# A nanobody against acylphosphatase

The target is acylphosphatase from Bacteroidota: MNTAIQIYVSGTLWKRGFRFYSMQKAVEYGICGTVNYGESHHEIIIHAEGDEKAIEKFVQWCSVGSPSCRIKKIETKPVGFLNYKTFDIIEN

The starting nanobody, numbered sequentially along its chain: QVKLQQSGGGLVQPGGSLRLSCAASESISRPYSMGWYRQAPGNQRELVATIGIVGTTKYADSVKGRFTISRDNAKNTVYLQMNNLEPGDTAVYYCNLKEYYGLDITEDYWGQGTQVTVSS

Backbone model:
Amino acid sequence: MNTAIQIYVSGTLWKRGFRFYSMQKAVEYGICGTVNYGESHHEIIIHAEGDEKAIEKFVQWCSVGSPSCRIKKIETKPVGFLNYKTFDIIEN
Amino acid sequence: QVKLQQSGGGLVQPGGSLRLSCAASESISRPYSMGWYRQAPGNQRELVATIGIVGTTKYADSVKGRFTISRDNAKNTVYLQMNNLEPGDTAVYYCNLKEYYGLDITEDYWGQGTQVTVSS
């Protein structure tokens, strides 16, 4: 069963590779969507679409993050499908 | 340390309904799942329903179609709506919360239990 969620990642994230590693994990798990910083560099926002089990594993990975990140909080909410075919970093 | 406070339960006639609630004492910053288990006298504790990190639900065969698990993340609360209750549903119901770091369960919390009795 496919689902779509938005993931809010808070912590020490700036220039620590989180977005690049998240793209690698998304490809590994077959997840489509986007990743970008929020209003501050202490937050990353991810739109993720894919198999429910794969998305659960992806959210679990977000709690670990890239090697140099420090993750403070993970929040998720259901969202509508945007039918992404790839997983992309969005610059802001 | 997280504490799970259960509410709801009680005595109901067959065919009746009850709603169980379980609230965590503080917000959970890591991904977590929640679930309900039950134990009748003389039996082992058994899974009733779970709701995963992203809302995926799983039900024991004996309750499918009659019970619904849901969660309110803003309140750190899980619910079990129990409809069309049968005498075989009589048990103490326990809430469970599991926190994850990566694939590992780092915390496994249990509520105090609440009695559900279905009798005519």
């Amino acid at each position: 069963m496919n689902t779509a969620i938005q993931i809010y990642v808070s912590g020490t994230l700036w220039k620590r590779g989180f977005r690049f590693y998240s793209m690698q994990k998304a490809v590994e798990y077959g997840i489509c969507g986007t990743v970008n910083y929020g209003e501050s560099h202490h937050e990353i926002i991810i739109h993720a679409e894919g198999d429910e089990k794969a998305i659960e594993k992806f959210v679990q990975w977000c709690s670990v993050g890239s090697p140099s990140c420090r993750i403070k909080k993970i929040e998720t909410k259901p969202v509508g499908f945007l039918n992404y075919k790839t997983f992309d970093i969005i610059e802001n | 340390q997280v504490k799970l406070q259960q509410s709801g339960g009680g005595l109901v006639q067959p065919g009746g309904s009850l709603r169980l609630s379980c609230a965590a004492s503080e917000s959970i910053s890591r991904p977590y799942s929640m679930g309900w288990y039950r134990q009748a006298p003389g039996n082992q504790r058994e899974l009733v329903a779970t709701i995963g990190i992203v809302g995926t639900t799983k039900y024991a065969d004996s309750v499918k179609g009659r019970f619904t698990i849901s969660r309110d993340n803003a309140k750190n609360t899980v619910y079990l709506q129990m409809n069309n209750l049968e005498p075989g549903d009589t048990a103490v119901y326990y809430c469970n919360l599991k926190e994850y770091y990566g694939l590992d369960i780092t915390e496994d919390y249990w509520g105090q239990g609440t009695q559900v009795t279905v009798s005519s």

Every structure and every change in binding here comes from a computer model, with nothing measured.

## The loops facing the target's helix

We begin in the binder's CDR3, with Y to R at position 101. The tyrosine rests against the target's S63 and V64. Computed binding goes down, and the model cannot place the binder with confidence. Perhaps a flexible, charged chain is a poor substitute for the ring in this setting.

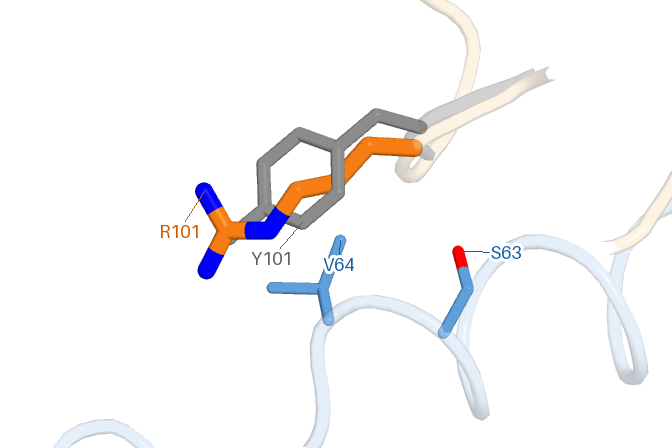
Y to R at 101 beside S63 and V64, with the old side chain gray, the new one orange and target residues blue. The close-ups each come from a single predicted structure, whose polar contacts are dashed; the text counts only contacts that most of the models share.

Now try Y to I at position 101, replacing that same ring. The modelled interaction gets weaker, again without a reliable pose. Isoleucine is hydrophobic, so greasiness alone seems insufficient. We keep the tyrosine.

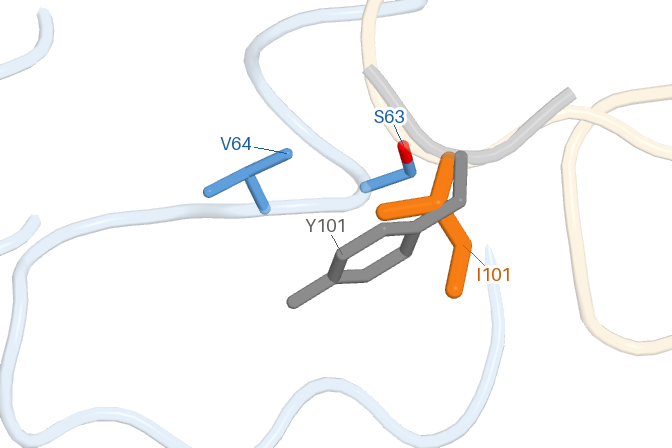
Y to I at 101, with the target's S63 and V64.

Over in CDR2, we swap T to S at position 56, where threonine hydrogen-bonds to the target's E52. Computed binding holds steady. Serine still touches E52 without the bond, suggesting that the bond contributes little here. Threonine stays.

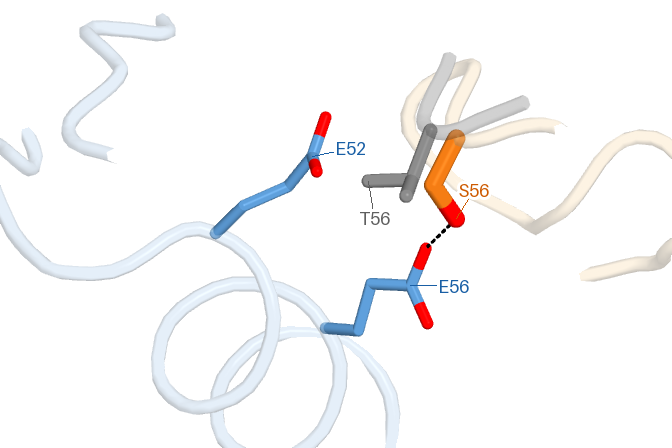
T to S at 56, with the target's E52 and E56.

Next is Y to F at position 100, a CDR3 residue that only grazes the target's Q60 and S63. The modelled interaction is essentially unchanged. Phenylalanine grazes the same pair, while the binder's T56 loses its bond to E52. The tyrosine's hydroxyl looks dispensable, but the swap is not adopted.

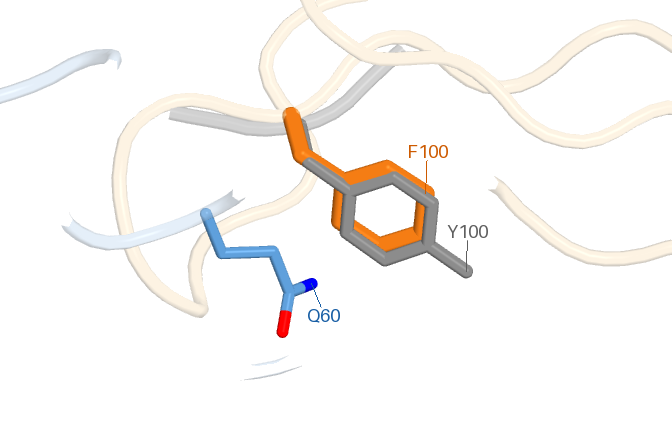
Y to F at 100, with the target's Q60.

In CDR1, consider P to G at position 31. Proline sits against the target's V59, S63 and I74, between helix and strand. Down goes computed binding, and the pose becomes uncertain. Glycine probably gives up both packing and loop stiffness.

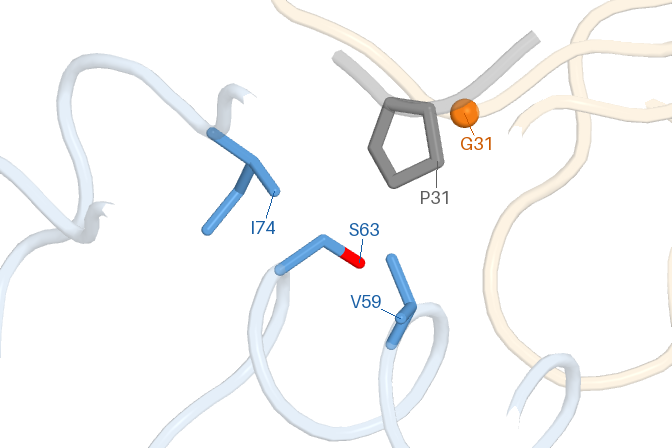
P to G at 31, laid onto the earlier pose, with the target's V59, S63 and I74.

Back in CDR3, we take L to V at position 103, where leucine just brushes the target's Q60. The modelled interaction gets stronger. Valine brushes Q60 just as lightly, so the contacts don't explain the gain. This becomes the working design.

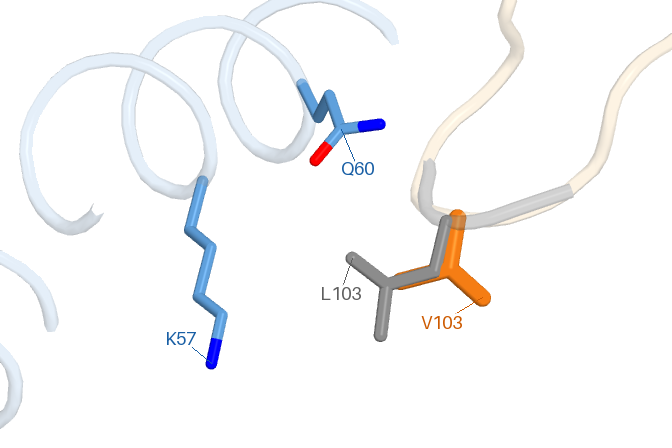
L to V at 103, with the target's K57 and Q60.

This candidate pairs S to Y at position 29 with I to Y at position 53. The binder's S29 touches the target's K73 and bonds backbone to backbone with I74. Its I53 lies against V59 and Q60, with a backbone hydrogen bond to E56. Computed binding falls sharply, and no trustworthy pose emerges. Either ring could crowd a close fit, and we can't tell which is responsible.

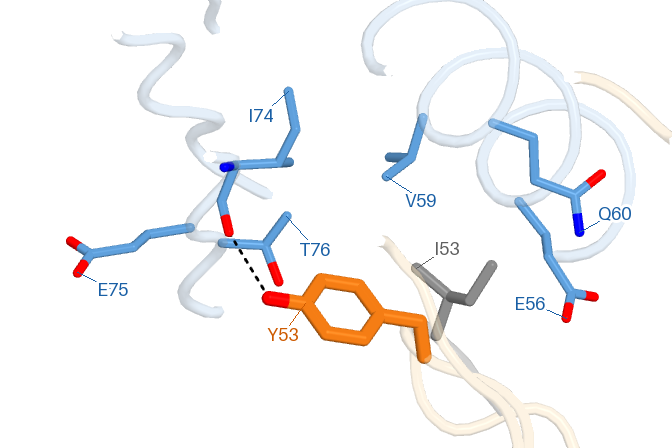
I to Y at 53, with the target's E56, V59, Q60 and I74 to T76.

What about Y to L at position 100, the tyrosine that skims the target's Q60 and S63? The modelled interaction gets much weaker, leaving the placement unresolved. Since phenylalanine is tolerated, an aromatic ring seems to matter, possibly by supporting the loop's shape.

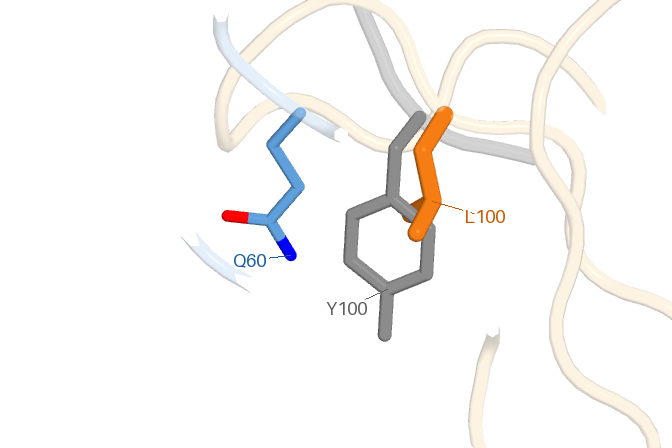
Y to L at 100, with the target's Q60.

Two residues along, we swap G to Y at position 102. This glycine's backbone hydrogen-bonds to the target's S63. We see a large drop in computed binding, with no settled pose. There may be no room for a ring so near the helix.

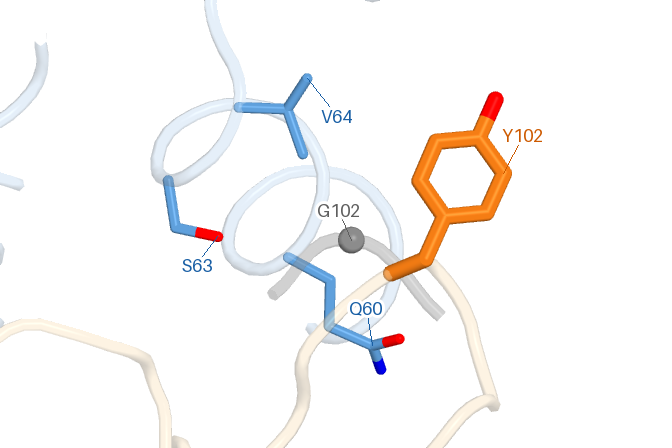
G to Y at 102, with the target's Q60, S63 and V64.

Take that same glycine, bonded to S63, and try G to S at position 102. Here too the modelled interaction is far weaker and the pose unreliable. Even a small side chain is costly, so the loop may need glycine's tight fit or unusual backbone angles.

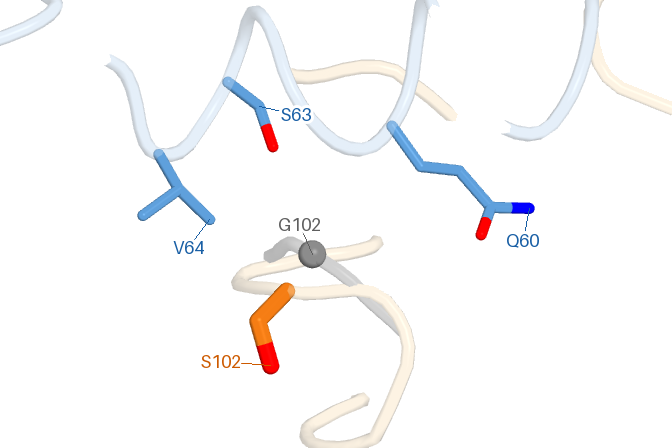
G to S at 102, with the target's Q60, S63 and V64.

## CDR1 and the target's strand

We return to the proline against the target's V59, S63 and I74, with P to E at position 31. Computed binding drops steeply, and the model finds no convincing placement. Losing the rigid ring and putting a charge beside two hydrophobic residues could both hurt. The working design still carries only the V103 swap.

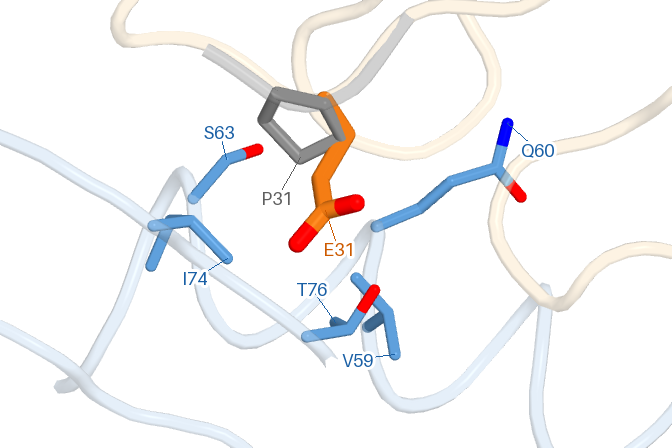
P to E at 31, laid onto the earlier pose, with target residues including V59, S63 and I74.

Now we combine R to F at position 30 with Y to R at position 101. The binder's R30 has no steady partner, and its Y101 leans on the target's S63 and V64. Computed binding goes up, and both swaps join the working design.

F30 lies against the target's I71 and K72. R101 touches S63 and hydrogen-bonds to the backbones of S63 and I71, while the binder's I53 loses its bond to E56. Remember that R101 alone lowered computed binding earlier. The new ring's packing may be what makes it acceptable, but F30 is never tried alone.

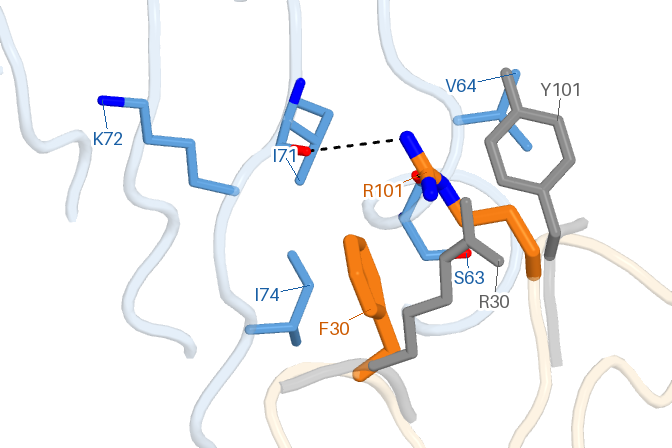
R to F at 30 and Y to R at 101, with the target's S63, V64, I71, K72 and I74.

On this background we repeat T to S at position 56, where threonine touches and hydrogen-bonds to the target's E52. The modelled interaction hardly moves. Serine again keeps the contact without the bond, apparently at little cost, and threonine remains.

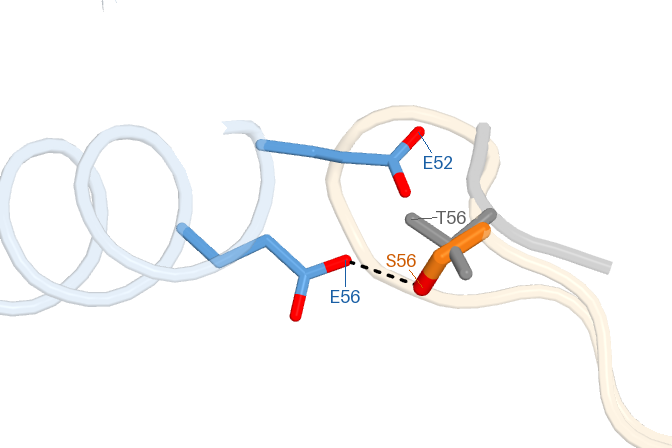
T to S at 56, with the target's E52 and E56.

Here we pair P to L at position 31 with R to Y at position 101. Proline contacts the target's V59, S63 and I74, and arginine bonds to the backbones of S63 and I71. The result is a weaker modelled interaction. L31 keeps proline's partners and adds Q60, Y101 touches only V64, and the target's V59 trades the binder's I53 for V54. Lost stiffness or lost hydrogen bonds could be responsible, and we keep neither swap.

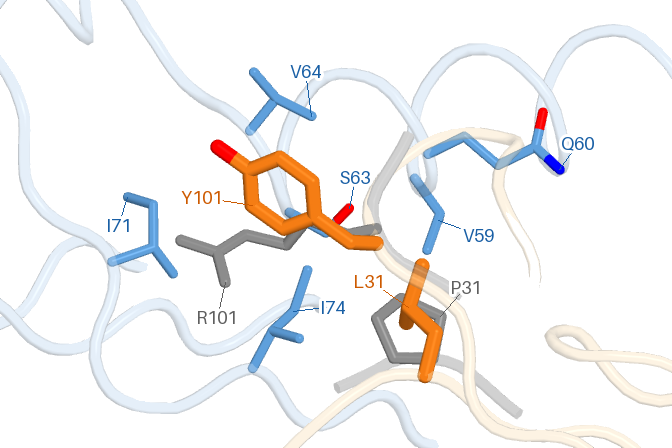
P to L at 31 and R to Y at 101, with the target's V59, Q60, S63, V64, I71 and I74.

## The rim and core of the contact

We move to I to Y at position 105, a CDR3 residue with no steady target contact. Computed binding rises, and the working design takes the tyrosine.

It has no steady contact either, but other residues shift. The binder's F30 gains the target's S63, I53 regains its backbone bond to E56, and V54 reaches I5. Meanwhile P31 and R101 both let go of S63. The effect is presumably indirect, through how the loops sit.

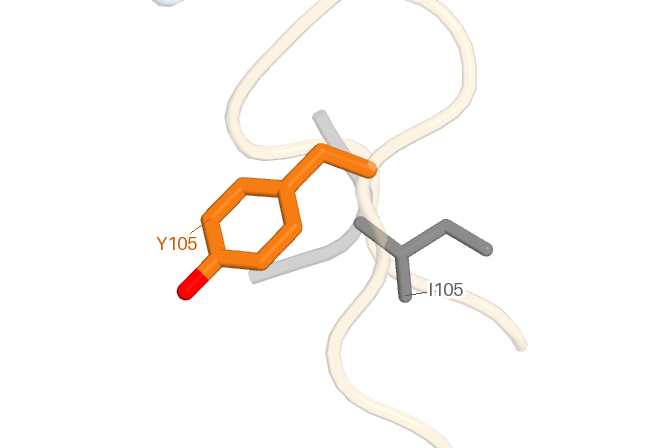
I to Y at 105, with the old binder laid onto the new pose and no target residue close enough to draw.

In CDR1, try S to D at position 29 with F to W at position 30. Serine touches the target's K73 and bonds to the backbone of I74, and phenylalanine covers S63, I71 and K72. The modelled interaction weakens greatly. D29 keeps serine's contacts, while W30 loses K72. That small change hardly explains so large a loss, and we can't separate the added charge from the added bulk.

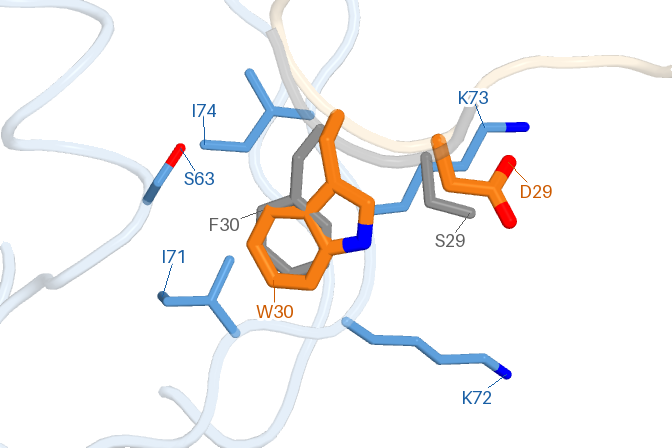
S to D at 29 and F to W at 30, with the target's S63 and I71 to I74.

Next door comes P to M at position 31, where proline now rests on the target's V59 and I74. Computed binding goes down a long way, with no dependable pose. Every candidate replacing this proline has lost ground, even with hydrophobic side chains, which points to its compact, rigid shape.

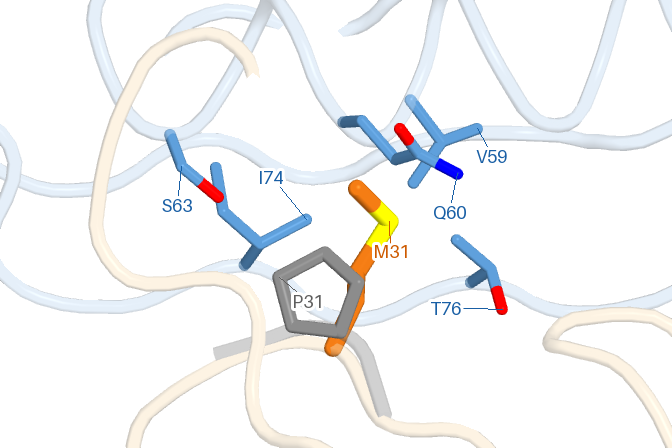
P to M at 31, laid onto the earlier pose, with target residues including V59 and I74.

In CDR2, we combine G to I at position 52 with T to S at position 56. The binder's glycine scarcely reaches the target's E56, and its threonine hydrogen-bonds to the target's E52. The modelled interaction strengthens, and we keep both swaps.

I52 presses against both glutamates, S56 keeps the hydrogen bond, and the binder's K58 gains a salt bridge to E52. Isoleucine plausibly fills a gap along the glutamates' carbon chains. Serine alone was neutral earlier, but I52 is never tried alone, so the gain belongs to the pair.

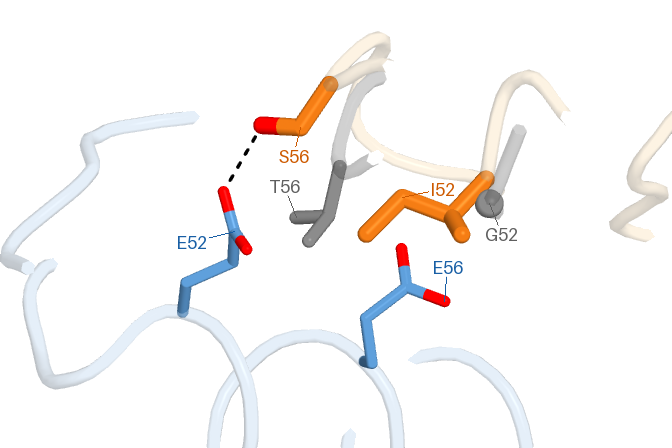
G to I at 52 and T to S at 56, with the target's E52 and E56.

## What this target wants

That candidate is the best overall, with a confident modelled interface and computed binding far above the start. It carries the swaps to F30, I52, S56, R101, V103 and Y105.

Its sequence is: QVKLQQSGGGLVQPGGSLRLSCAASESISFPYSMGWYRQAPGNQRELVATIIIVGSTKYADSVKGRFTISRDNAKNTVYLQMNNLEPGDTAVYYCNLKEYRGVDYTEDYWGQGTQVTVSS

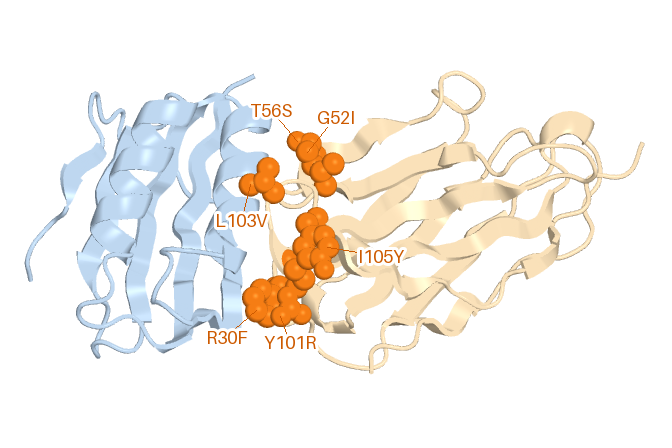
The final complex, with the target pale blue, the binder pale orange and the changed side chains as orange spheres.

Along the target's strand, the predictions favor a small S29 bonding to the backbone of I74, an aromatic F30 over S63, I71 and K72, and a rigid P31 against V59 and I74.

On the helix, they favor branched hydrophobic side chains at binder positions 52 to 54, gathered around the target's E56. The target's E52 takes a hydrogen bond from a small hydroxyl residue at binder position 56 and a salt bridge from K58.

In CDR3, they favor an aromatic ring at 100, glycine at 102 and valine at 103. In the best design, Y100 and V103 touch the target's Q60, V103 also meets W61, and D104 forms a salt bridge with K57. R101 and Y105 end up without steady contacts, and R101 helps only as part of a pair with F30.

The predictions argue against replacing the binder's P31 or G102, or putting leucine at 100. They also disfavor tyrosines at 29 and 53 together, and D29 combined with W30.